A minibinder against the strand and loop surface of an Actinoallomurus enzyme

The surface covered by the binder was a patch of short strands and neighbouring loops, with a hydrophobic middle and charged side chains around the rim. It belongs to the target, a mycothiol-dependent enzyme of the maleylpyruvate isomerase family from Actinoallomurus, and the sequence used may represent one domain of that protein. The binder was a helical miniprotein of 72 residues. None of the binders was made or assayed, so all structures and binding effects here are computed.

Target sequence: MEPSDFLARLRAESAHIAAFAADRDLGAPVPTCPGMNVGDLVRHLGSVYLAVIDWVHAQSRPDDWDRTPPDGDVIRWFRACAAELHDELSRRPVDEPCDTWSPDDRTIGFWWRRMAHETTVHRVDVEAAYGPIGPVDAEFAADGADEVLSLYLVRRFGRRDRGRPAAVRTVGVAAGSRVWRVTIGPASAEVISELPDDADAVVIGDPVPVYLWLWGRRGDDAVRVRGDRAAADDLRAALAAATD

Starting binder sequence: LKEKKGPYTEEENQEGIDEFERLLNAAADTKTDVELKAMLFDFIAKFPALSKSTKKRLWQILLEVLEEKAKQ

Modelled complex:
Amino acid sequence: MEPSDFLARLRAESAHIAAFAADRDLGAPVPTCPGMNVGDLVRHLGSVYLAVIDWVHAQSRPDDWDRTPPDGDVIRWFRACAAELHDELSRRPVDEPCDTWSPDDRTIGFWWRRMAHETTVHRVDVEAAYGPIGPVDAEFAADGADEVLSLYLVRRFGRRDRGRPAAVRTVGVAAGSRVWRVTIGPASAEVISELPDDADAVVIGDPVPVYLWLWGRRGDDAVRVRGDRAAADDLRAALAAATD
Amino acid sequence: LKEKKGPYTEEENQEGIDEFERLLNAAADTKTDVELKAMLFDFIAKFPALSKSTKKRLWQILLEVLEEKAKQ
Repeated sequence: MEPSDFLARLRAESAHIAAFAADRDLGAPVPTCPGMNVGDLVRHLGSVYLAVIDWVHAQSRPDDWDRTPPDGDVIRWFRACAAELHDELSRRPVDEPCDTWSPDDRTIGFWWRRMAHETTVHRVDVEAAYGPIGPVDAEFAADGADEVLSLYLVRRFGRRDRGRPAAVRTVGVAAGSRVWRVTIGPASAEVISELPDDADAVVIGDPVPVYLWLWGRRGDDAVRVRGDRAAADDLRAALAAATD
Repeated sequence: LKEKKGPYTEEENQEGIDEFERLLNAAADTKTDVELKAMLFDFIAKFPALSKSTKKRLWQILLEVLEEKAKQ
């Protein structure tokens, strides 16, 4: 993935969400986000966009992640949030120093990638409220599998003391031509882009099914699990906690 | 290739490569990409004493076959 592909994806996915939801019942429950309807999810995503804008401006994490549309038209408000985010991110060089929540990537390019995946996962959530989901680009999905493993799992491991296995597990993930060796234990997670030749289990699939499985948006029928199913279940639980 | 717990010789590692290539070529036209990847991980699990470099070579061979399949 080239860095500019993330900005293009962000623009396309946010525009798609707005157009897709505009003529539909916003009260529809989102099956992949229990307790939320589509209106709630669109409001959440718009709030995330405004919070990221504030983070970039202030160079520090904002306190307010729950924003209210001023006129009650959540779709129009979301379109405005998306436009403002795209303007904020696109006018800066990808390598511009910027505060983030990753110790490994302190550039504006972190927000390009993070917002592209945030928007795409929630596009899937919006579509799932009404029927089948639309396509996700395979190369983008493979990058998203790397992001959720290398960033979310590792940096948000064991949030609220959840998703910690009782014993060390080594779980392989194979998505398209990409492989990861994931080690999760009671205290921490480690992810390495290596062939998982010693794993307790390996989760295998095409890039999009694996990406969505890692995000909890597809069930076990999306992937093939080899070896110890309980180890794969432990990985899924750790990711659910890390992405919560 | 004969299953064993100790390290394979260079010749035995090459035998493992040759055996996997034969299995892969026999299956490539009838199996999905996911099924072919599962064959690799089944093979590695059956012969865990193969060297790391040999296992990486098996993965590379699989990727080459999958790439060639996609062109057809």

In the starting model, the binder's second helix laid F41 against the target's A174, L195, P196, V202 and I204. Along the same helix, V34, K37, A38 and D42 faced the target's G176, I204, G205, R224 and R226. The third helix rested W59 on the target's S177, V179 and L195, and offered K52 and K55 to its D197. Every mutation below was made in the binder, and each design was compared with the baseline, meaning the best design up to that point.

The first design carried A38V, which was predicted to stabilize the complex. The alanine, in the second helix, lay against the target's R224 and R226, and valine kept the same partners. An arginine has a nonpolar stem beneath its charged tip, and valine's extra methyl groups probably covered those stems more fully. A38V entered the baseline.

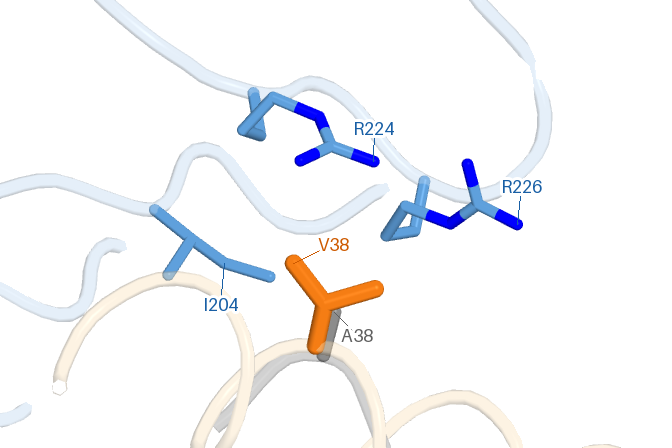
A38V beside the target's I204, R224 and R226, with the old side chain gray, the new one orange and target residues blue. Throughout, dashed lines are the polar contacts of just the one model drawn; some don't hold up in repeat predictions, and the text doesn't count them.

With F41Y, predicted affinity fell sharply. Phenylalanine had occupied the hydrophobic middle of the site, among the target's A174, L195, P196, V202 and I204, whereas the tyrosine design could not be placed reliably on the target. Tyrosine adds only a hydroxyl, but that group needs room and a hydrogen-bond partner, and this patch may have offered neither. F41 stayed.

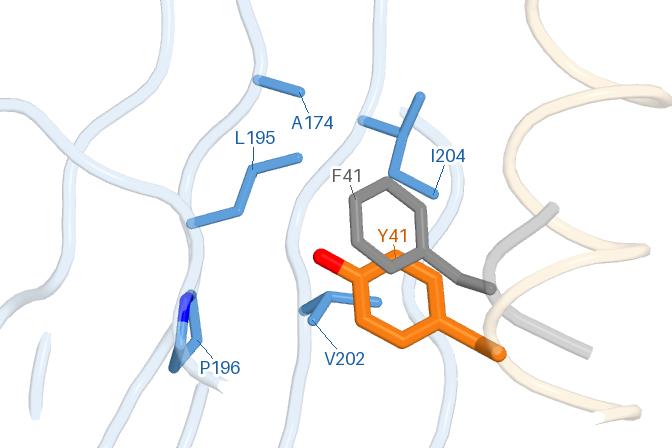
F41Y with the target's A174, L195, P196, V202 and I204.

V34N was predicted to destabilize the complex severely. In the baseline, this second-helix valine sat against the target's G205. Asparagine touched both G205 and I204, while the binder's K37 lost its packing against the target's G176. Reaching another residue was evidently no advantage, perhaps because a polar amide gave up water to lie on nonpolar surface. The valine was retained.

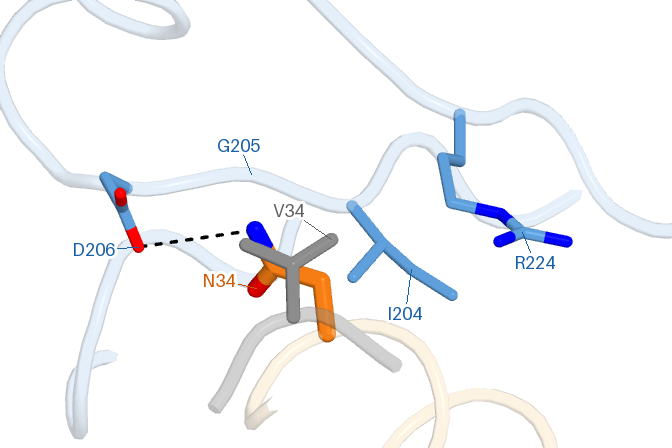
V34N near the target's I204, G205, D206 and R224.

The next design, F41I, brought a large fall in predicted affinity. The model gave no dependable binding mode to compare with the phenylalanine's seat in the middle of the site. Isoleucine is hydrophobic too, so the likely problem was shape: a shorter, branched side chain cannot span the surface from the target's L195 to I204 as a flat ring does. The mutation was dropped.

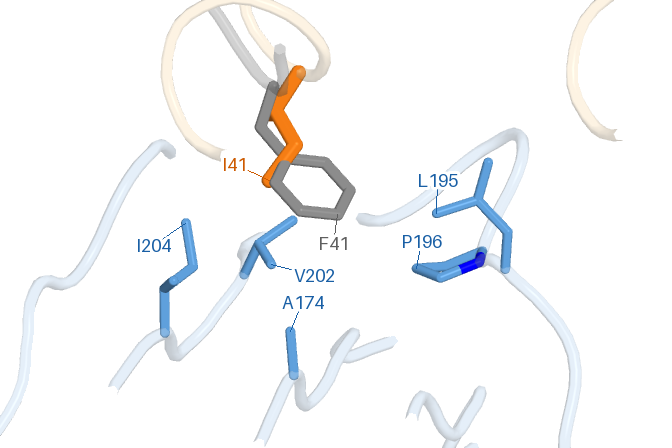
F41I with the target's A174, L195, P196, V202 and I204.

E10P left predicted affinity essentially unchanged. The position lay in the first helix, and neither glutamate nor proline made a persistent contact with the target. A residue so far from the interface presumably had little influence on it, and the baseline kept E10.

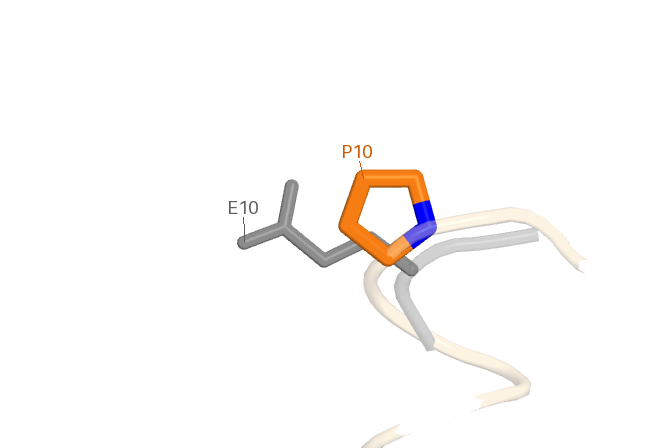
E10P, with no target residue near enough to be drawn.

K37P and K52Q together were predicted to destabilize the complex greatly. K37, in the second helix, had leaned on the target's G176 and I204; in the starting model it also hydrogen-bonded to the G176 backbone. Proline kept only I204, and the binder's F41 lost the target's A174. In the third helix, K52 had grazed the target's D197, and glutamine grazed D197 and D198. Proline lacks the backbone NH that a helix relies on and may have distorted this one, while glutamine removed a positive charge near acidic residues. The two effects could not be separated, and neither mutation was kept.

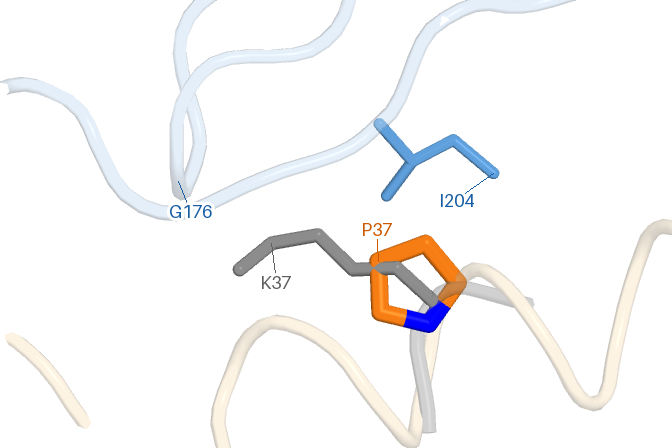
K37P next to the target's G176 and I204.

For K56R, the prediction was about the same as for the baseline. Lysine and arginine each only brushed the target's L195 from the third helix. Exchanging one long cation for another at the margin apparently offered that leucine nothing new, and K56 remained.

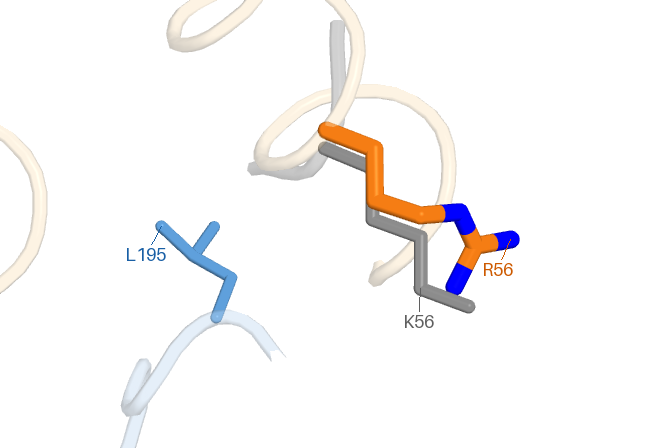
K56R near the target's L195.

Predicted affinity dropped steeply when K37F was combined with D42V. The lysine had contacted the target's G176 and I204, and the aspartate, also in the second helix, had formed a salt bridge with its R226. With both replaced, the binder had no trustworthy position on the target. Valine cannot make that salt bridge, and a rigid ring may have been too bulky at position 37, but either or both could have been responsible. The pair was discarded.

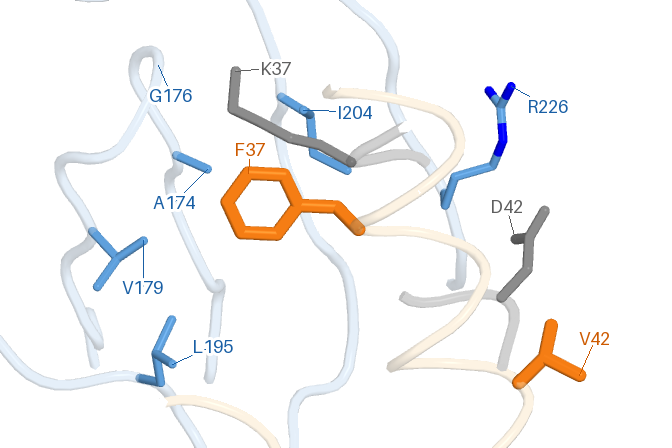
K37F and D42V with the target's A174, G176, V179, L195, I204 and R226.

The design pairing W59Y with L66M was predicted to stabilize the complex. Both positions lay in the third helix. Tryptophan had rested on the target's S177, V179 and L195; tyrosine preserved the packing on V179 and L195 and made a hydrogen bond to the S177 backbone. L66 had no lasting contact, whereas methionine just reached the target's G176. A ring that covers nonpolar side chains while bonding to an exposed loop backbone seems well suited here, although the gain belonged to the pair. Both mutations joined the baseline.

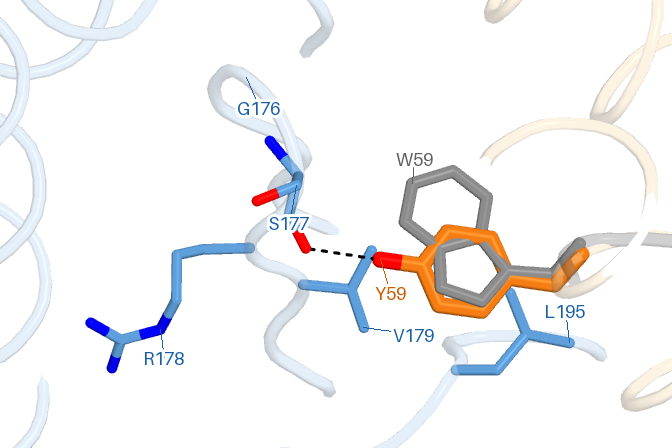
W59Y with the target's G176, S177, R178, V179 and L195.

With E35D and K37T, both in the second helix, predicted affinity rose. E35 had only skimmed the target's R224, but the shorter aspartate formed a salt bridge with it, possibly by holding its carboxylate in a better position. Threonine kept the lysine's contact with the target's I204 and gave up G176. Elsewhere, the binder's M66 settled against the target's S177, and F41 lost A174. The G176 and A174 contacts had also vanished in the proline design, so their loss alone probably did not explain that earlier fall. Both mutations were carried forward, with their separate contributions unknown.

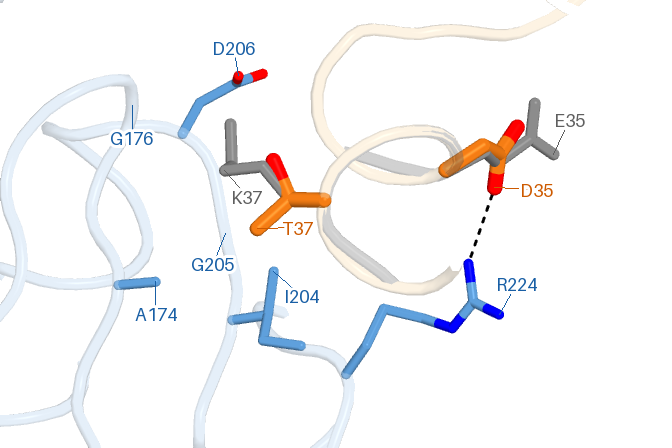
E35D and K37T with the target's A174, G176, I204, G205, D206 and R224.

K56M with Y59M made no appreciable difference to the predicted stability of the complex. M56 lay properly against the target's L195, which lysine had only brushed. M59 still covered the target's V179 and L195 but lost the hydrogen bond to S177. The binder's I44 also gained L195 and its K55 gained a salt bridge to D197, while M66 left S177. These gains and losses may have cancelled, and the baseline stood.

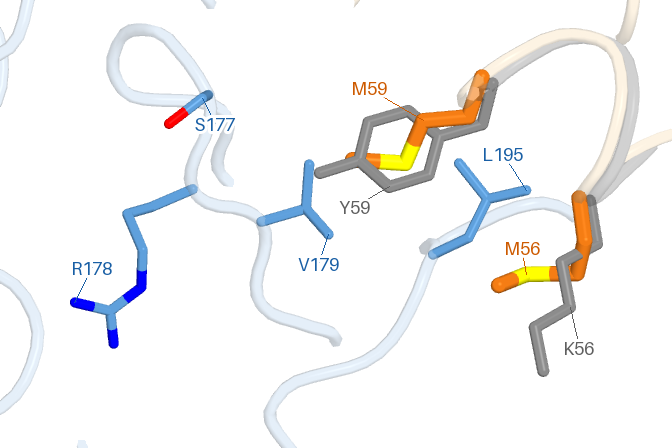
K56M and Y59M with the target's S177, R178, V179 and L195.

V38R was predicted to destabilize the complex drastically. In this baseline the valine nestled against the target's I204, R224 and R226, and with arginine no credible bound arrangement emerged. A long, positive side chain would probably be both crowded and repelled beside the target's arginines, in a space that had accepted alanine and favored valine. V38 was kept.

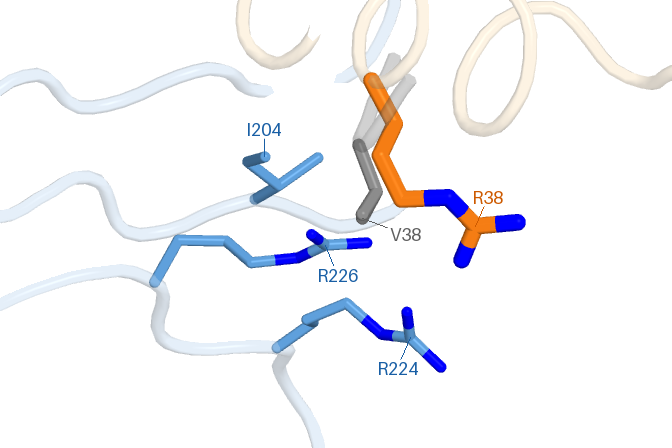
V38R facing the target's I204, R224 and R226.

Predicted affinity held level with K55N. The third-helix lysine had lain against the target's D197, and asparagine maintained that contact while adding a hydrogen bond. At an exposed rim, where water competes for polar groups, the new bond may have been worth no more than the lost charge attraction. The mutation was not adopted.

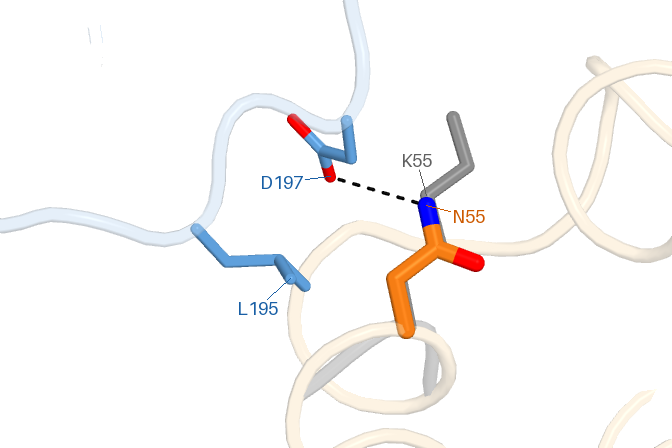
K55N near the target's L195 and D197.

The combination of I44M and V65I was about neutral for predicted affinity. In the second helix, isoleucine had touched the target's D197, and the longer methionine reached L195 as well. Position 65, in the third helix, made no regular target contact with either side chain. The added reach brought no evident benefit, for reasons the contacts did not reveal, and the baseline was unchanged.

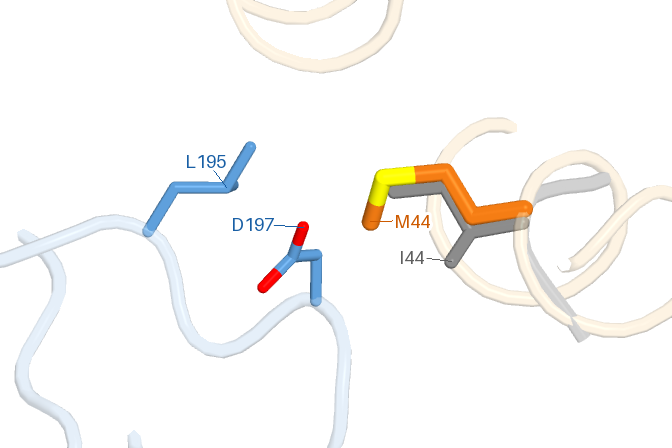
I44M beside the target's L195 and D197.

F41Y was then made on the current baseline, and predicted affinity fell, though less steeply than before. This time tyrosine was modelled against the same target residues as phenylalanine, namely L195, P196, V202 and I204, while the binder's I44 lost the target's D197. The improved surroundings may have held the binder in place without removing the cost of a hydroxyl in a nonpolar site. Phenylalanine stayed.

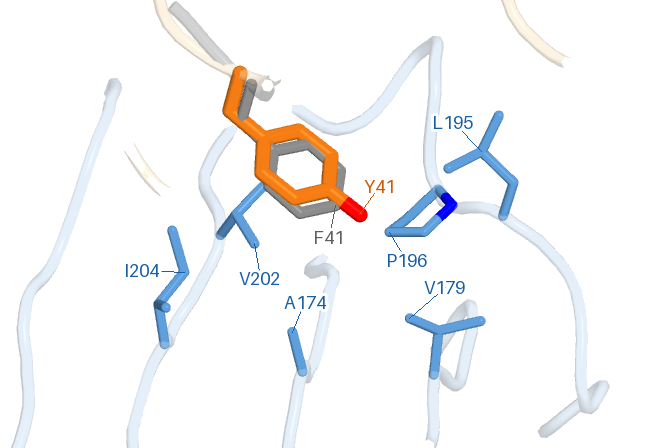
F41Y with the target's A174, V179, L195, P196, V202 and I204.

The best design overall therefore carried E35D, K37T, A38V, W59Y and L66M. Its predicted affinity was far above that of the starting binder, and its interface was modelled with confidence.

Final binder sequence: LKEKKGPYTEEENQEGIDEFERLLNAAADTKTDVDLTVMLFDFIAKFPALSKSTKKRLYQILLEVMEEKAKQ

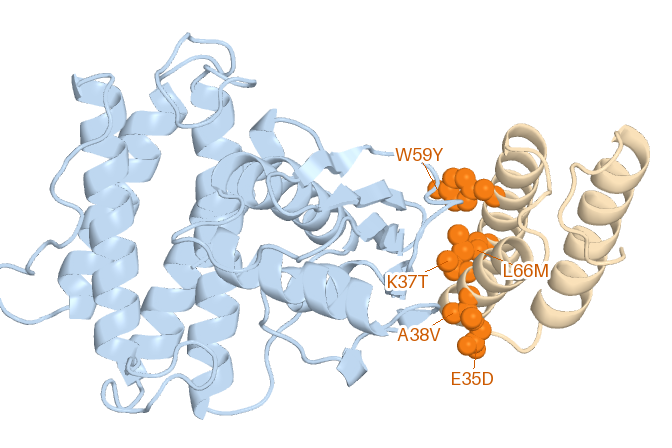
The final complex, with the target pale blue, the binder pale orange and side chains that differ from the start shown as orange spheres.

For this target, the predictions favored a binder centred on phenylalanine at position 41, covering the target's L195, P196, V202 and I204. Beside it they favored compact nonpolar side chains, with V34 at the target's G205 and D206, and V38 against its I204 and the stems of R224 and R226. The best model paired those arginines with the binder's D35 and D42, and had a small T37 on I204. On the third helix, position 59 suited a hydrophobic side chain over the target's V179 and L195, with tyrosine also bonding to the S177 backbone and L63 and M66 resting on S177. The binder's I44, K52 and K55 met the target's D197, a rim where the substitutions at 44 and 55 were tolerated without gain. The predictions argued against tyrosine or isoleucine at 41, asparagine at 34 and arginine at 38. They also disfavored proline at 37 combined with loss of the charge at 52, and phenylalanine at 37 combined with loss of the acid at 42.